Designing a nanobody against ribosomal protein uL13

This site asks a binder to cover greasy side chains and tyrosine rings while also satisfying the polar groups among them, across two kinds of surface, helix and strand. The target is the large ribosomal subunit protein uL13 from the Parcubacteria group. All structures and outcomes here come from computation, and none has been measured.

Target sequence: MNSSTKQKQSIKETSNTITLEATGYSLGRLAALVAYYLQDKHKPSYAPNKAGETIVKVTNIGGINFKANKLKTKTYYWHTGYIGHLKEATLEELWRKNPEKVFRMAVRGMLPKNKLRDRRLLRLKIS

Starting nanobody: EVQLVESGGGVVQPGGSLRLSCVASRIIIRHRYMAWYRQTPGNQRDWLATIDPLGNINYADSVKGRFTVSRDNAKNTVYLQMNSLRPEDTALYYCRDNNYNYWGQGTLVTVSS

Numbering runs sequentially along each chain, not by an antibody scheme. Mutations are always in the binder, and each variant is built on and compared with the incumbent, the best design so far.

What happens with H31->Y and Y33->L in CDR1? H31 hydrogen-bonds to target Y36 and Y37 and rests on H42, while Y33 lies against target L20 and Y25 and bonds to the E21 backbone. Predicted affinity rises, and both mutations carry forward. Y31 keeps the Y37 and H42 contacts, but the new leucine only grazes the target. The contacts do not explain the gain, and neither mutation can be credited alone.

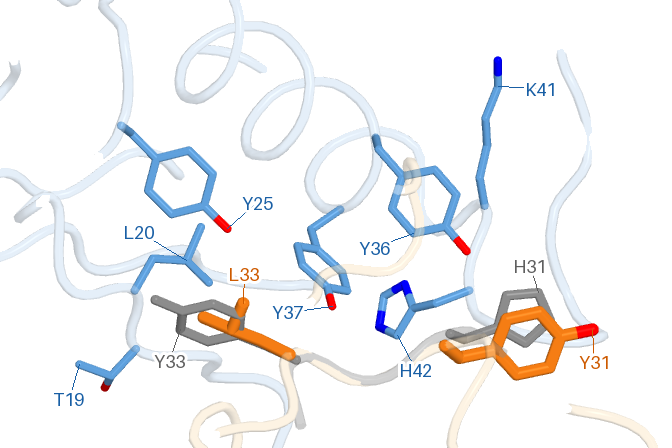
Y33->L and H31->Y near target L20, Y25, Y37 and H42, with old side chains gray, new ones orange and target residues blue. Dashes in these pictures mark polar contacts in a single prediction; a bond that most other predictions lack is treated as absent in the text.

How do R32->N in CDR1 and N58->D in CDR2 fare? R32 brushes target Y37, and N58 sits against target G24 and Y25. The pair is predicted to be very harmful, and no reliable binding pose emerges. Both mutations make the binder more negative, but the cause is unresolved.

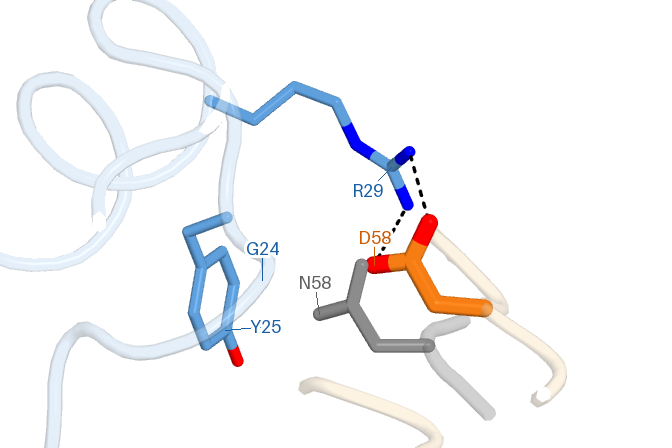
N58->D near target G24, Y25 and R29.

What about G55->D in CDR2 with N98->Q and P at position 99 (N99->P) in CDR3? G55 has no lasting contact, N98 grazes target T19, and N99 touches target I18 and hydrogen-bonds to Y37. Predicted affinity is higher, so this becomes the incumbent. Q98 bonds to the target's T19 backbone, and P99 pairs backbone to backbone with T19 while nestling against I18, L20 and Y37. D55 stays clear of the target. A closer fit along the strand is a likely reason, though the mutations are not separated.

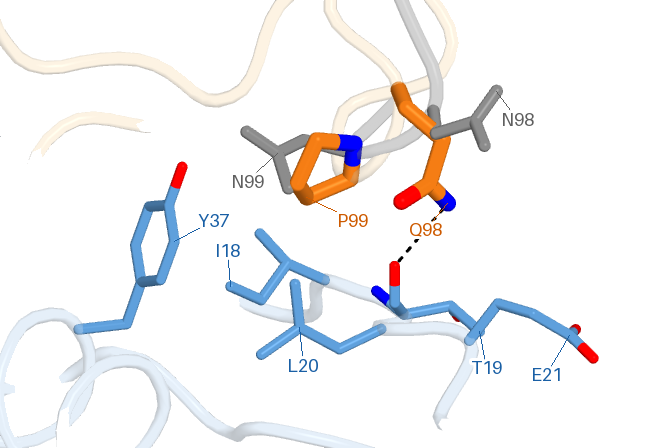
N99->P and N98->Q beside target I18, T19, L20, E21 and Y37.

What follows from L33->P, L54->Q and P99->L? Binder L33 now bonds through its backbone to target Y37, L54 covers target A32, L33 and Y36, and P99 lies along the target strand. Predicted affinity falls sharply, with no dependable pose. Proline may disturb the CDR1 backbone, and glutamine puts a polar group on a greasy helix face, but any of the mutations could be responsible.

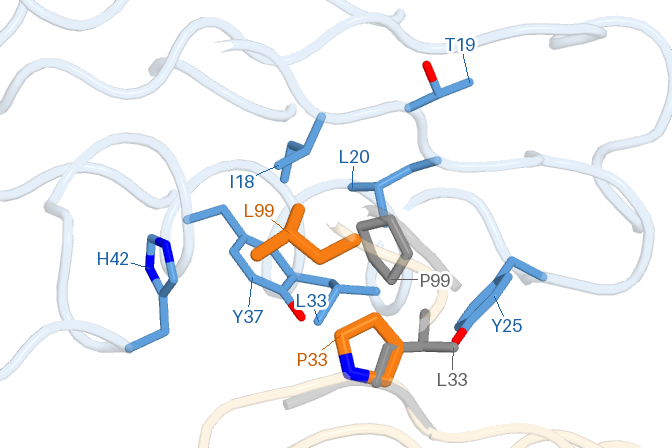
P99->L and L33->P overlaid on the earlier pose, near target I18, L20, Y25 and Y37.

What does D52->Y do alone in CDR2? D52 hydrogen-bonds to target Y25 and touches target L33. The mutation is expected to reduce affinity greatly, and the complex can no longer be modelled with confidence. A bulky ring probably cannot fit where the short carboxylate meets Y25.

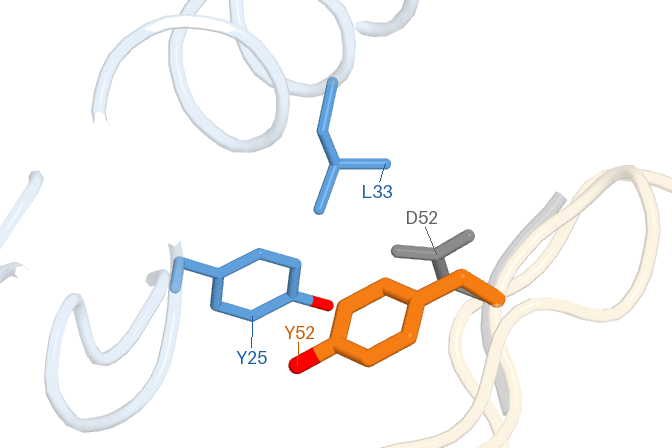
D52->Y overlaid on the earlier pose, beside target Y25 and L33.

How does the binder respond to L33->I, P53->L and L54->T? Binder L33 bonds to target Y37, P53 leans on target Y36, and L54 covers the same helix. Predicted affinity is far lower, and the pose is uncertain. Losing proline may loosen CDR2, and threonine offers less nonpolar surface than leucine, though neither effect is isolated.

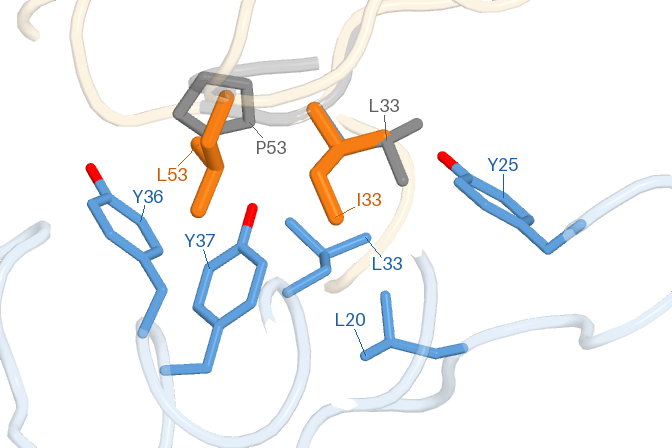
L33->I and P53->L overlaid on the earlier pose, near target Y25, L33, Y36 and Y37.

What comes of Y31->K, P53->N and Q98->L? Y31 contacts target Y36 and H42, P53 rests on Y36, and Q98 bonds to the target's T19 backbone. Together they are predicted to be strongly harmful, leaving no credible pose. Leucine cannot make glutamine's side-chain hydrogen bond, and the other mutations remove rings that lay against the target, so several causes are plausible.

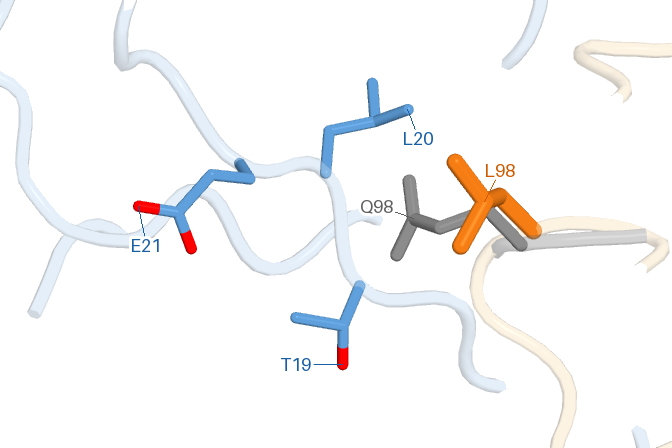
Q98->L overlaid on the earlier pose, beside target T19, L20 and E21.

What is the effect of I28->D in CDR1? I28 has no persistent contact with the target. The mutation is expected to enhance affinity and joins the incumbent. D28 makes no contact either, but others rearrange: binder L33 meets target Y25, framework W47 meets target T23, and Y31 shifts its backbone bond from target Y36 to Y37. Meanwhile P99 leaves target Y37, and Y100 loses a bond to target H42. The benefit appears indirect, perhaps through loop shape or charge.

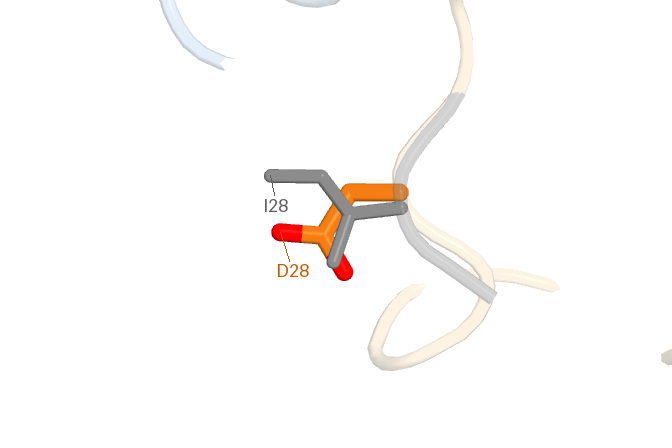
I28->D with the earlier binder overlaid on the new pose and no target residue close enough to draw.

Where do R26->K, D52->S and N56->G lead? R26, in CDR1, is off the interface, D52 bonds to target Y25, and N56 lies against target R29. Predicted affinity falls steeply. S52 still touches target L33 but loses Y25, G56 loses R29, and Q98 gives up a bond to the target's E21 backbone. A weakened CDR2 grip is the likeliest explanation.

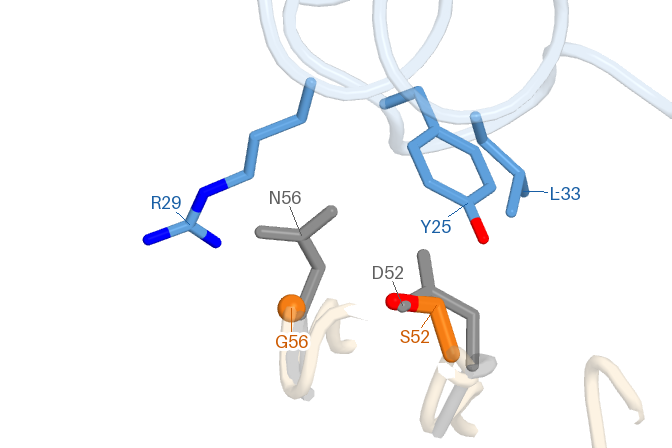
D52->S and N56->G near target Y25, R29 and L33.

And R26->V by itself? R26 holds no steady contact with the target. Predicted affinity is lower. V26 has none either, yet binder W47 loses target G24 and binder T50 loses target Y25. The contacts do not show how the change reaches them.

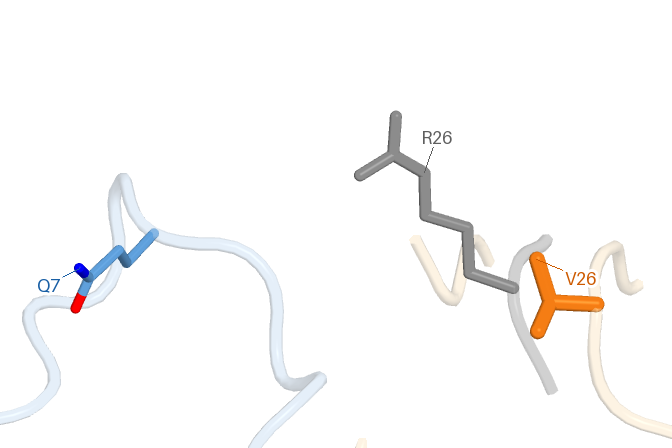
R26->V with target Q7.

What does P99->A change? P99 sits against target I18 and L20 and pairs with the T19 backbone. This mutation is predicted to be very harmful. A99 keeps I18 and the backbone bond but loses L20, and binder L33 loses target Y25 and Y37. The backbone bond is evidently not enough, and the proline ring probably supplies both fit and stiffness.

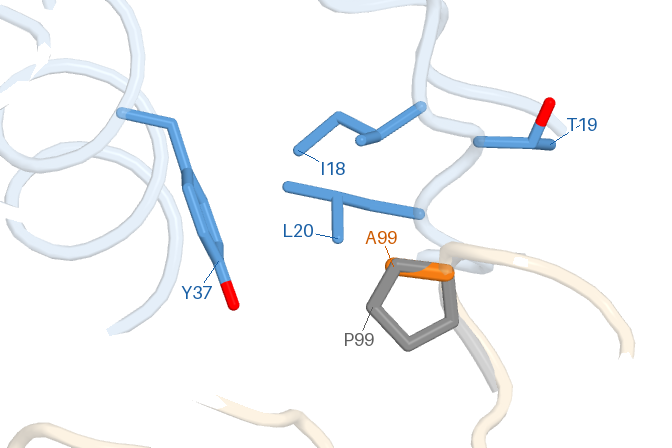
P99->A beside target I18, T19, L20 and Y37.

How do R26->K, D52->P and Y100->L work together? R26 is away from the target, D52 bonds to target Y25, and Y100 in CDR3 rests on target I18. Predicted affinity drops a long way, with no trustworthy pose. Proline cannot replace aspartate's side-chain bond, which fits the other results at position 52, though the accompanying mutations may contribute.

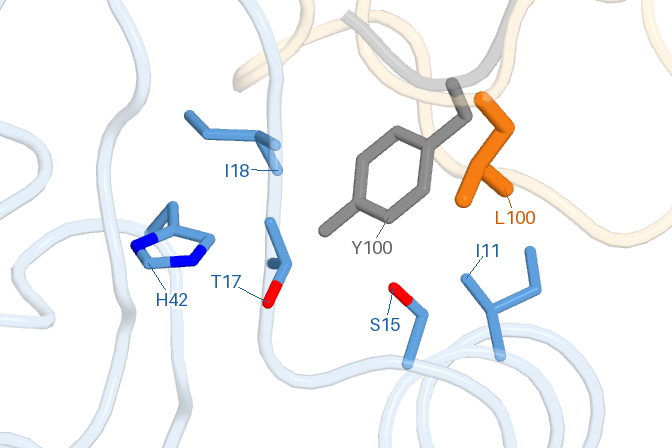
Y100->L overlaid on the earlier pose, near target T17, I18 and H42.

What about P53->G with R96->Y? P53 touches target L33 and Y36, and R96 in CDR3 forms a salt bridge with target E21. The variant is expected to reduce affinity severely and finds no convincing pose. Glycine removes a rigid, nonpolar ring and tyrosine removes the charge that pairs with E21, so either could be costly.

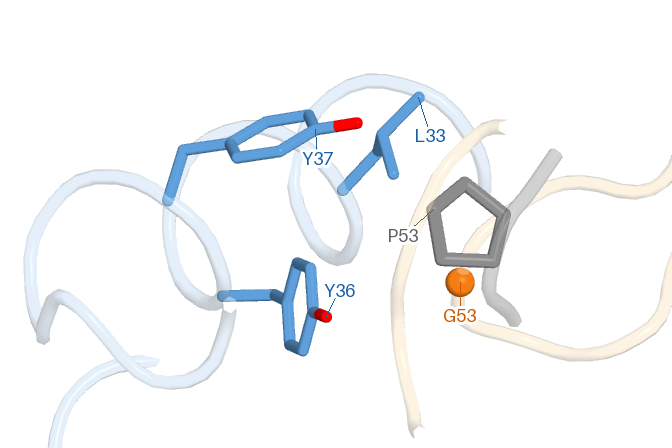
P53->G near target L33, Y36 and Y37.

What happens with N58->I and Y100->F? N58 touches target G24, and Y100 touches target I18. Predicted affinity falls. I58 reaches both G24 and Y25, F100 stays on I18, and W47 loses target T23. Both mutations remove polar groups, perhaps ones better suited to the interface rim, but the contacts give no clear cause.

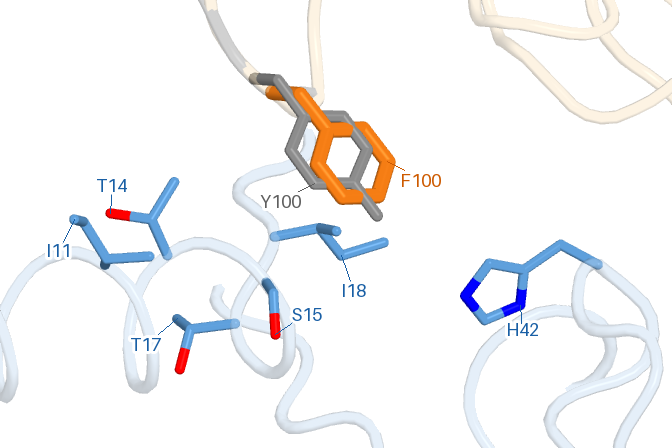
Y100->F near target T17, I18 and H42.

How do Y31->W and T50->V fare? Y31 rests on target H42 and bonds through its backbone to target Y37, while T50 in CDR2 lies against target Y25. Predicted affinity is much lower. W31 keeps H42, but both it and binder L33 lose their bonds to Y37, and V50 only skims Y25. The larger ring may displace CDR1, although the loss of threonine's hydroxyl could also matter.

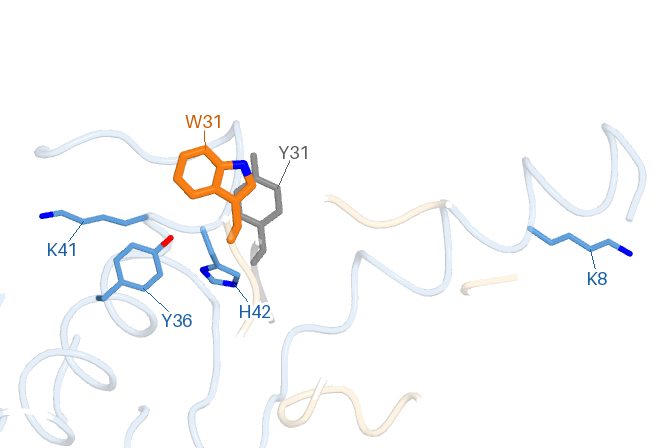
Y31->W near target Y36, K41 and H42.

What results from Q98->N and P99->V? Q98 bonds to the backbone of target T19 and E21, and P99 contacts target I18, T19 and L20. The pair is predicted to be highly harmful, and the pose shifts. N98 loses steady contact, while V99 touches I18 and Y37 but not T19 or L20. Asparagine may be too short, and valine may seat the loop differently.

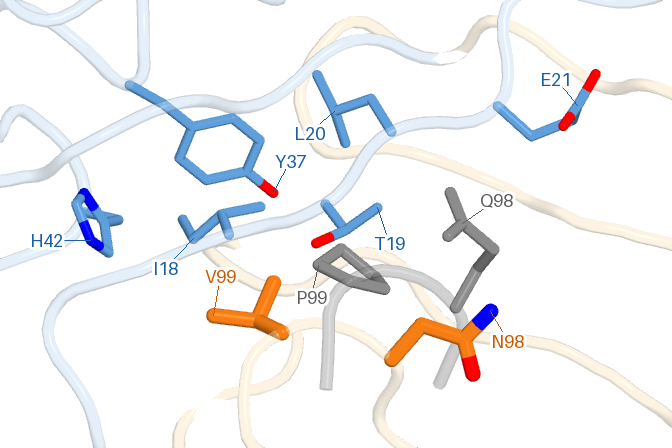
P99->V and Q98->N beside target I18, T19, L20, E21 and Y37.

What if P99->V is paired with R32->Q? R32 grazes target Y37, and P99 holds the target strand from I18 to L20. Predicted affinity again falls sharply as the pose moves. Q32 still grazes Y37, while V99 gives up T19 and L20 as before. That shared pattern points to the loss of proline, without clearing R32->Q.

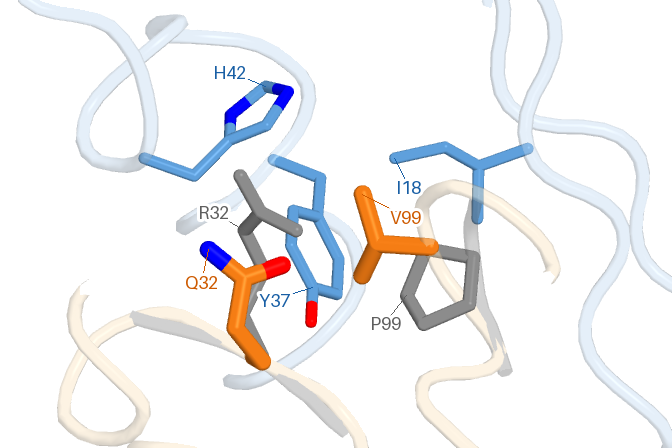
P99->V and R32->Q near target I18, Y37 and H42, with the earlier binder overlaid on the new pose.

The best design carries I28->D, H31->Y, Y33->L, G55->D, N98->Q and N99->P. Its predicted affinity is far higher than the starting design's, and its interface is modelled with confidence.

Final nanobody: EVQLVESGGGVVQPGGSLRLSCVASRIDIRYRLMAWYRQTPGNQRDWLATIDPLDNINYADSVKGRFTVSRDNAKNTVYLQMNSLRPEDTALYYCRDQPYNYWGQGTLVTVSS

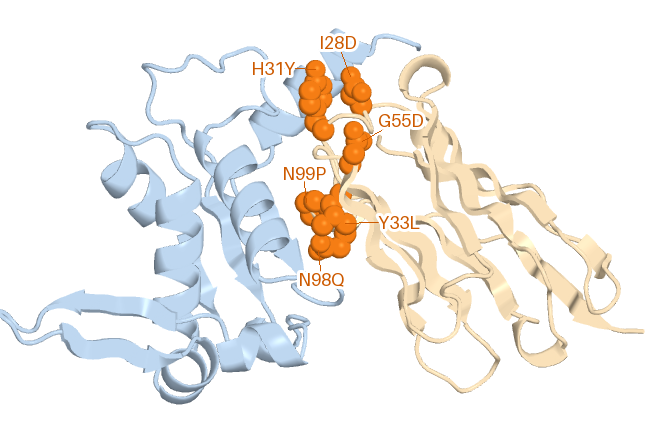
The final complex, with the target pale blue, the binder pale orange and side chains that differ from the start as orange spheres.

Along the target strand from I18 to E21, the predictions favor a CDR3 with proline at 99, glutamine at 98 to reach the backbone, arginine at 96 opposite E21 and tyrosine at 100 against I18. In CDR2 they favor a short hydrogen-bond acceptor, D52, at target Y25, and nonpolar P53 and L54 on the helix, with polar T50, N56 and N58 alongside. In CDR1 they favor Y31 against target H42 and leucine at 33, both with backbone bonds to target Y37, plus aspartate at 28 outside the interface.

The clearest changes to avoid, each tested alone, are tyrosine at 52, alanine at 99 and valine at 26. The other losses come from combined mutations, so they support keeping the remaining interface residues without showing that each is essential.